Designing a minibinder for a DUF6283 family protein from Glycomyces

Target sequence: MPHRTPPPSNDARAATDPEWVCEDPGGVWGVVRVDNAAGYRRTPCDTCPWRKDAPLGVFPDSVFESSRHTSVHQDWDGVIPNRFGCHSTAPGTGAKASLTCAGFLAVAGHENIGVRLSVLNGSIAPEALQPGDDWPELYSSYDEMAEANRAANAMKRGDR

Starting binder: GIRIDLSLVNISGDTATLTLEVYDDDGDVELDIDLDISADDAKERFREARDRIEDWADENGREDAKDVLSELVSRLRAIFRRRNGLR

The predicted pose of the binder on its target:
Amino acid sequence: MPHRTPPPSNDARAATDPEWVCEDPGGVWGVVRVDNAAGYRRTPCDTCPWRKDAPLGVFPDSVFESSRHTSVHQDWDGVIPNRFGCHSTAPGTGAKASLTCAGFLAVAGHENIGVRLSVLNGSIAPEALQPGDDWPELYSSYDEMAEANRAANAMKRGDR
Amino acid sequence: GIRIDLSLVNISGDTATLTLEVYDDDGDVELDIDLDISADDAKERFREARDRIEDWADENGREDAKDVLSELVSRLRAIFRRRNGLR
Repeated sequence: MPHRTPPPSNDARAATDPEWVCEDPGGVWGVVRVDNAAGYRRTPCDTCPWRKDAPLGVFPDSVFESSRHTSVHQDWDGVIPNRFGCHSTAPGTGAKASLTCAGFLAVAGHENIGVRLSVLNGSIAPEALQPGDDWPELYSSYDEMAEANRAANAMKRGDR
Repeated sequence: GIRIDLSLVNISGDTATLTLEVYDDDGDVELDIDLDISADDAKERFREARDRIEDWADENGREDAKDVLSELVSRLRAIFRRRNGLR
């Protein structure tokens, strides 16, 4: 059985579940396999864009446009959307694998069917789908986070 | 937790096989769906799959799985329809 090609990098990349299999050699339109393993962070990293105290205007608007499908259910027309990966483990950081972002899981994990499957099979703890007690304040939605960053980018360009 | 194997595999022309298997922690099969689907009966076949998922979930108290699995079937139906030029 062929397997799903990993998605692009996490600037436009989400962490992949190795058991998602997508065959296209003439016969398979969508294949889902869910196993017990998924890499994810338990707490938001210092630079997590889901934190309201994260620096704004660091990432271009295109990053937020390409990542929306991970967190807004209606924007994905395939079977399993990509996951929003932890910025600190993105390709080019020296990390061995991209880990799923804790802020993403807590705020938007319920929107991502791959995350919900991982909870069902036990590879993501249900507690990960809500913020912990000592966490920094997070945006309430993907769109709130993306708009804050878009507004900051517009200010830097001088758009009014 | 449960383990889920789900596939929609094109057999020929406008037909495919939908397979959904759900296993419990001991590896025993709790739900086993295997349906041949064609453009002519796709609506009924995907509805049958959803109904069997819902019945299984209700019988086993798996409300957590019910919505997720039903949504997966709906997404596979959409892919089936798109690849076959259906509405």

All structures and binding outcomes here are computed predictions, not measurements.

Can you tell me whether changing binder isoleucine 2 to leucine and aspartate 67 to serine improves or worsens binding? Ile2 rests on target Leu120, and Asp67 grazes target Arg116.

Prediction: Worsens it. No reliable pose emerges, so the new contacts are unknown, and either change could be responsible.

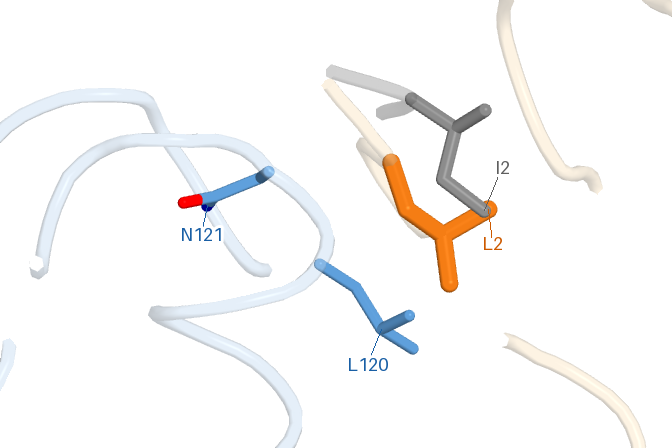
Isoleucine 2 to leucine on the earlier pose near Leu120 and Asn121, with the old side chain gray, the new orange and target residues blue. Each close-up shows one of several predicted models, with close polar atoms joined by dashes; the text goes by what most predictions agree on, which may be fewer bonds.

True or false: changing leucine 6 to histidine and isoleucine 79 to alanine would cost the binder some binding. Leu6, on the first strand, has no stable target contact; Ile79, on the second helix, packs against target Gly78 and Val79.

Prediction: False; it gains binding and becomes the running best. His6 brushes target Ile80 and Leu117, while Ala79 just reaches Val79. Binder Leu72 now meets Ile80, and the binder's Ile4 backbone hydrogen-bonds to target Asn121. A smaller residue 79 may let the helix settle, though His6 could equally matter.

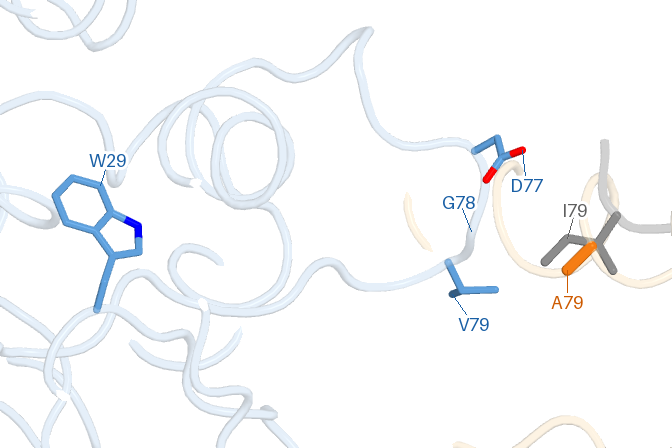
Isoleucine 79 to alanine, with target Trp29, Asp77, Gly78 and Val79.

If isoleucine 2 to tyrosine, glutamate 71 to isoleucine and arginine 82 to asparagine were the only differences from the running best, would binding remain the same? The original residues respectively touch target Leu120, pack against Ile113 and hydrogen-bond to Asp77's backbone.

Prediction: No, it would decrease sharply. Tyr2 only skims Leu120, Ile71 keeps Ile113, and Asn82 loses contact. Binder Arg75 gives up target His73 and Ile113 for Trp76. The lost hydrogen bonds may explain the drop.

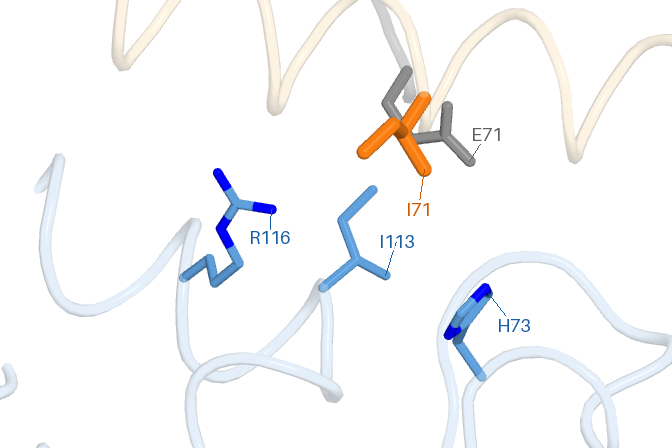
Glutamate 71 to isoleucine, with target His73, Ile113 and Arg116.

Is changing isoleucine 4 to threonine, valine 68 to tyrosine and arginine 75 to asparagine an upgrade? Ile4 contacts target Leu120 and Asn121; Val68 sits against Arg116, Leu117 and Leu120; Arg75 hydrogen-bonds to His73 and touches Val79 and Ile113.

Prediction: No, a major downgrade, with no dependable pose. Tyrosine may crowd valine's site, threonine offers less nonpolar surface, and asparagine lacks arginine's reach.

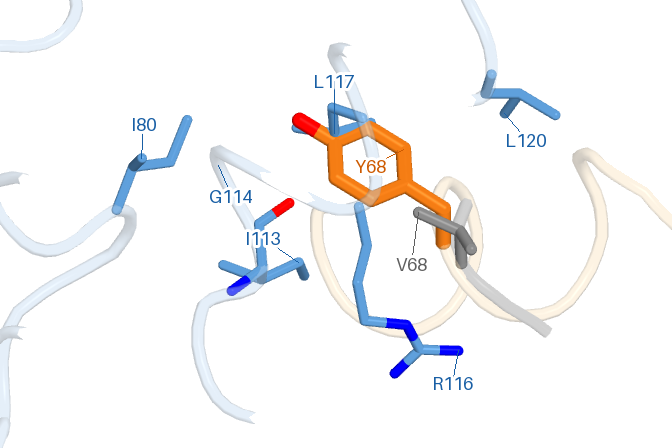
Valine 68 to tyrosine on the earlier pose, near target Arg116, Leu117 and Leu120.

Is changing arginine 62 to glutamine and glutamate 71 to methionine likely to strengthen binding? Loop residue Arg62 grazes target Leu120, and Glu71 leans on Ile113.

Prediction: No, it probably weakens it. Gln62 loses contact and Met71 retains Ile113, but binder Arg75 again loses its hydrogen bond to target His73. Glutamate's negative charge may help position that arginine, one helical turn away.

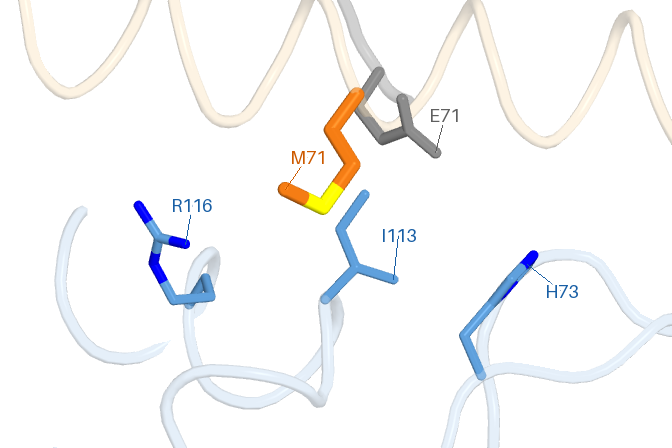
Glutamate 71 to methionine, with target His73, Ile113 and Arg116.

Can you tell me whether glutamate 44 to arginine, leucine 76 to tyrosine and arginine 87 to glutamine improve or worsen binding? Only Leu76 steadily touches the target, at Val79.

Prediction: They improve it, and all three carry forward into the running best. Tyr76 packs against Val79; the other two remain uninvolved. New hydrogen bonds join binder Ile2 and target Leu120 through their backbones, Glu71 to target His73, and Arg75 to His73's backbone. The Ile4 bond to Asn121 and Leu72 contact with Ile80 disappear. Tyrosine's broad ring may reseat the helix, but its contribution is not isolated.

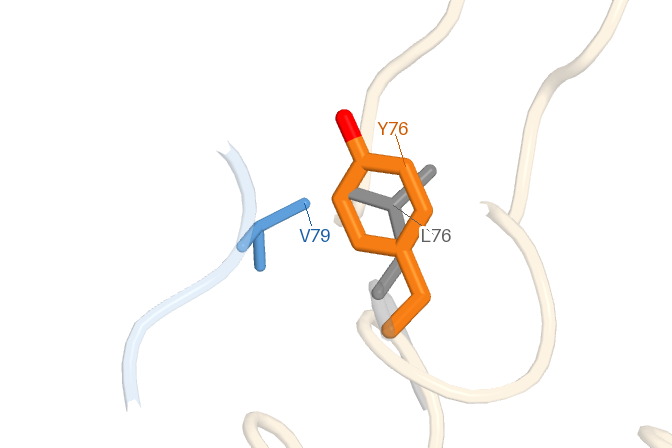
Leucine 76 to tyrosine, with target Val79.

True or false: alanine 65 to tyrosine, glutamate 71 to methionine and arginine 75 to tryptophan would cost binding. Ala65 touches target Leu120; Glu71 and Arg75 both hydrogen-bond to His73 and contact Ile113, and Arg75 also engages Val79.

Prediction: True, much binding is lost, and the pose is uncertain. The changes probably dismantle the bonds around His73, while tyrosine may overfill alanine's space.

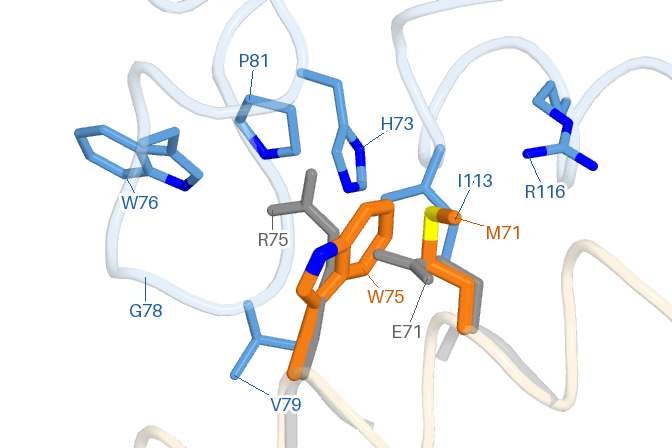
Arginine 75 to tryptophan and glutamate 71 to methionine on the earlier pose, near target His73, Val79 and Ile113.

If aspartate 64 to glutamine, glutamate 71 to aspartate and arginine 82 to lysine were the only differences, would binding remain the same? Asp64 contacts target Leu120, Glu71 meets His73 and Ile113, and Arg82 lies against Asp77.

Prediction: No, it would decrease greatly, leaving no trustworthy pose. Charge alone may not suffice: aspartate is shorter than glutamate and might miss His73, although the other changes could also contribute.

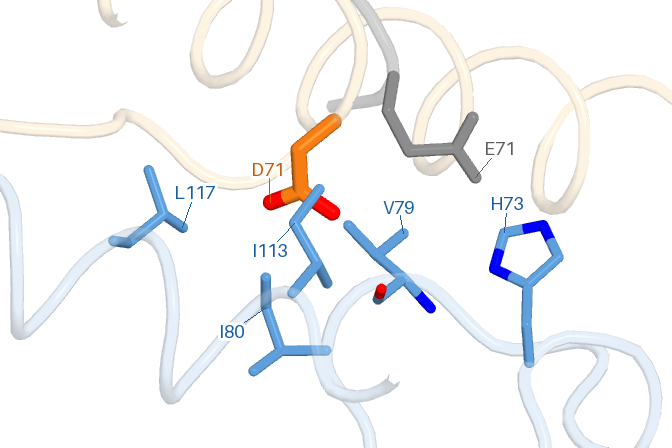
Glutamate 71 to aspartate on the earlier pose, near target His73 and Ile113.

Is changing leucine 35 to glutamate, arginine 45 to lysine and serine 70 to leucine an upgrade? None consistently touches the target.

Prediction: No, a steep downgrade. The replacements make no stable contacts either, yet binder Ile2 loses its backbone bond to target Leu120, and Ile4 its packing there. One possibility is that a charge on the third strand disturbs the binder's fold.

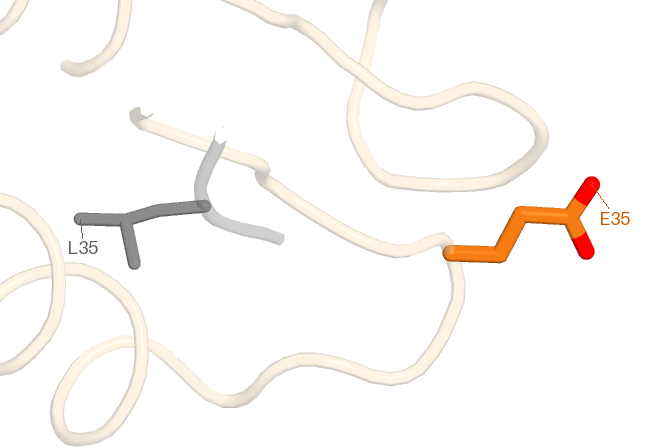
Leucine 35 to glutamate, with the old binder overlaid on the new pose and no target residue nearby.

Is changing isoleucine 2 to leucine and aspartate 26 to asparagine likely to strengthen binding? Ile2 packs and hydrogen-bonds with target Leu120; Asp26 has no lasting contact.

Prediction: No, probably neutral, so neither is kept. Leu2 loses the packing but preserves the backbone bond, which needs no particular side chain; Asn26 stays uninvolved. This casts suspicion on Ser67 in the first variant, though the background differed.

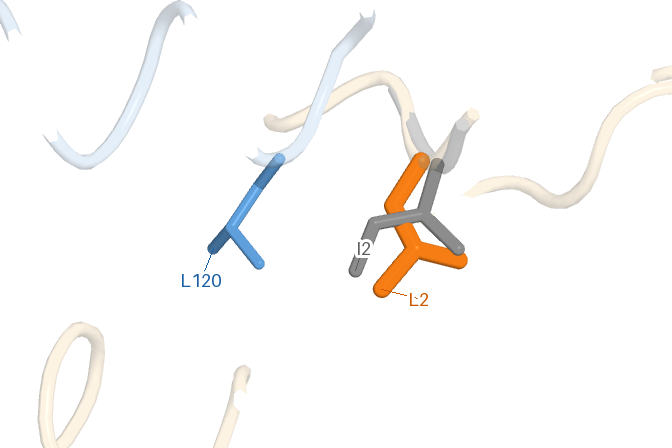
Isoleucine 2 to leucine, with target Leu120.

Can you tell me whether isoleucine 4 to valine and lysine 43 to glutamate improve or worsen binding? Ile4 rests on target Leu120; Lys43, on the first helix, makes no steady contact.

Prediction: Neither; they look neutral and are dropped. Val4 packs against target Leu117 instead, Glu43 remains free, and binder Ile2 adds a backbone bond to target Asn121. Either branched nonpolar residue seems to suit these leucines.

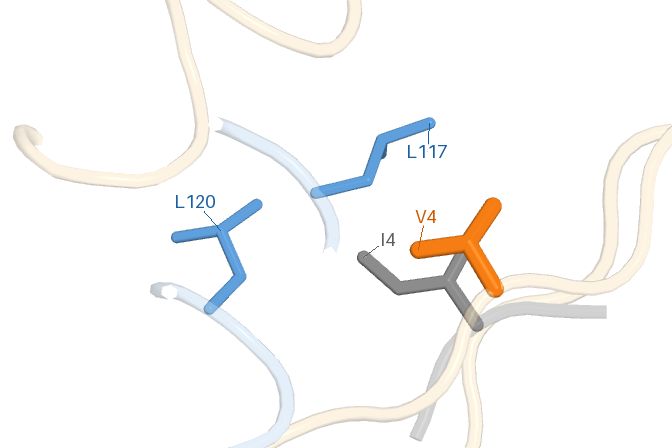
Isoleucine 4 to valine, with target Leu117 and Leu120.

True or false: arginine 3 to asparagine and alanine 39 to valine would cost binding. Arg3 brushes target Asn121, and loop residue Ala39 has no regular contact.

Prediction: False; binding is retained, and the running best stands. Asn3 also brushes Asn121, and Val39 adds no contact, so both positions appear peripheral.

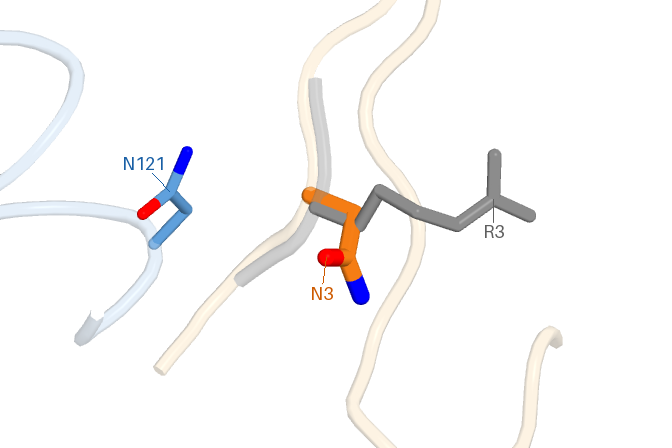
Arginine 3 to asparagine, with target Asn121.

If glutamate 71 to histidine, leucine 72 to glutamate and arginine 75 to phenylalanine were the only differences, would binding remain the same? Glu71 and Arg75 hydrogen-bond to target His73, while Leu72 covers Ile113 and Leu117.

Prediction: No, it would fall steeply, with no credible pose. Glu72 would put charge against a nonpolar patch, and phenylalanine cannot supply arginine's hydrogen bonds; both are plausible causes.

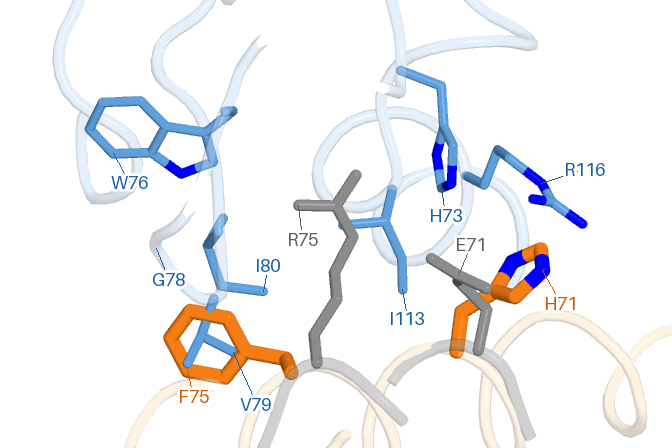
Arginine 75 to phenylalanine and glutamate 71 to histidine on the earlier pose, near target His73, Val79 and Ile113.

Is changing aspartate 55 to alanine and aspartate 67 to serine an upgrade? Asp55 has no stable target contact; Asp67 just reaches target Arg116.

Prediction: No, a large downgrade. The binder docks differently, with neither replacement in steady contact. Such sparse contacts explain little, though Asp67's attraction to Arg116 might help orient the binder.

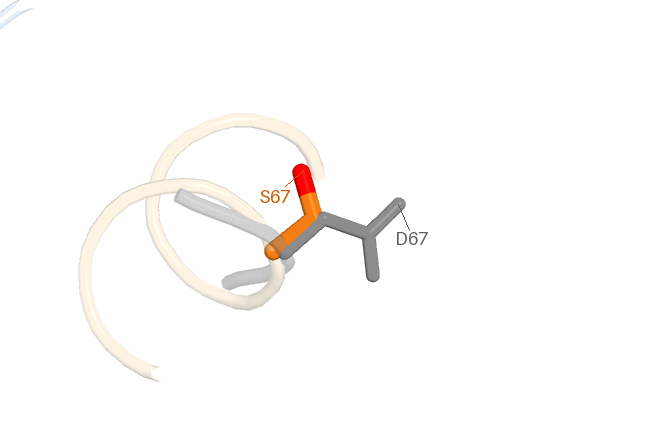
Aspartate 67 to serine, with the old binder overlaid on the new pose and no target residue nearby.

Is changing alanine 65 to valine, aspartate 67 to glutamate and glutamate 71 to alanine likely to strengthen binding? The originals respectively touch target Leu120, graze Arg116, and engage His73 and Ile113.

Prediction: No, it probably weakens it greatly, and no pose is convincing. Ala71 cannot hydrogen-bond through its side chain, and branched Val65 may fit the helix poorly.

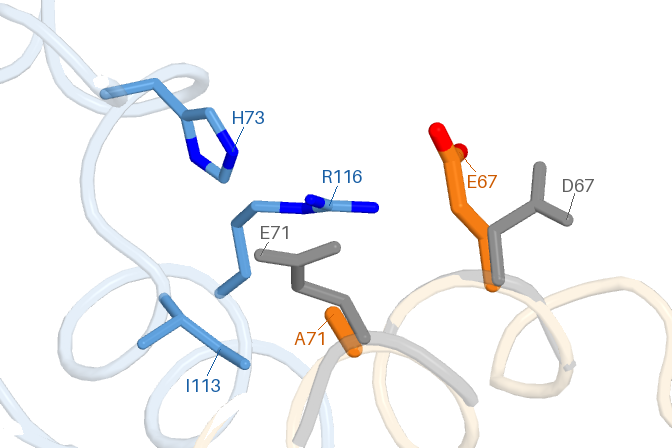
Glutamate 71 to alanine and aspartate 67 to glutamate on the earlier pose, near target His73, Ile113 and Arg116.

Can you tell me whether arginine 62 to leucine, leucine 69 to lysine and alanine 79 to lysine improve or worsen binding? The originals lightly touch target Leu120, Leu117 and Val79, respectively.

Prediction: They worsen it considerably, and the pose is unresolved. Two long, charged lysines beside nonpolar target residues may be hard to accommodate.

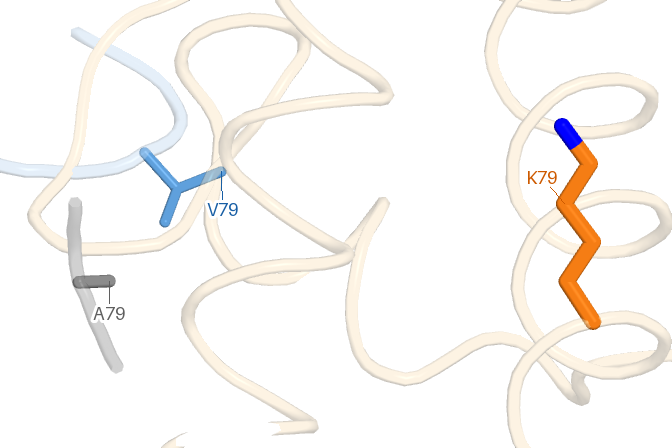
Alanine 79 to lysine on the earlier pose, near target Val79.

True or false: aspartate 64 to tyrosine and aspartate 67 to serine would cost binding. Asp64 lies against target Leu120, and Asp67 skims Arg116.

Prediction: True, a great deal is lost, with no reliable pose. Removing two negative charges near Arg116 may be responsible, as may tyrosine's bulk.

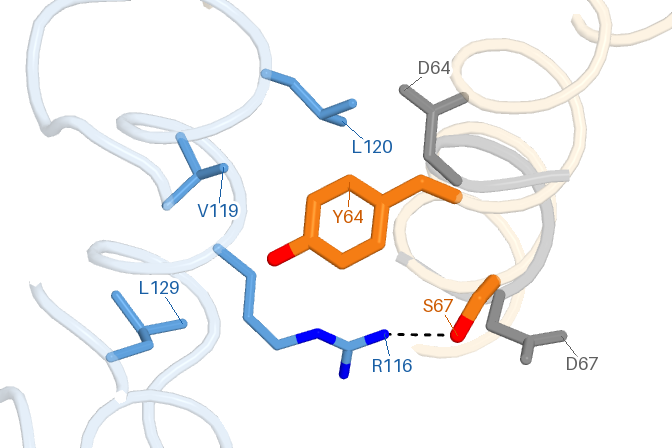
Aspartate 64 to tyrosine and aspartate 67 to serine, with target Arg116, Val119, Leu120 and Leu129.

The best design overall carries His6, Arg44, Tyr76, Ala79 and Gln87. It is predicted to bind far better than the starting binder, with a confidently modelled interface.

Final binder: GIRIDHSLVNISGDTATLTLEVYDDDGDVELDIDLDISADDAKRRFREARDRIEDWADENGREDAKDVLSELVSRYRAAFRRRNGLQ

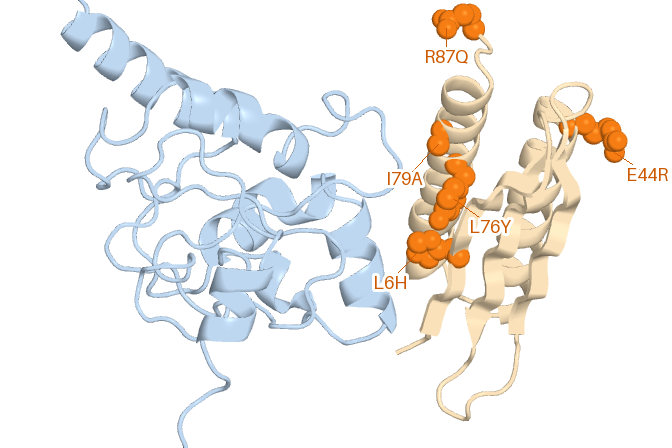
The final complex, with the target pale blue, the binder pale orange and changed side chains as orange spheres.

What does this target want from a binder? The predictions favor nonpolar cover for the target helix bearing Ile113, Leu117 and Leu120, supplied by binder Val68, Leu72, a small Ala65, isoleucine or leucine at 2, and isoleucine or valine at 4. At the target loop, they favor binder Glu71 and Arg75 hydrogen-bonding to His73, Tyr76 against Val79, His6 against Ile80 and Arg82 beside Asp77, with a small residue at 79.

They also favor keeping binder Asp64 and Asp67. Every variant replacing Asp67, Glu71 or Arg75 fares worse, although always alongside other changes. With the same caveat, the predictions argue against bulky rings at 65 and 68, and against charges replacing Leu35, Leu69 or Leu72.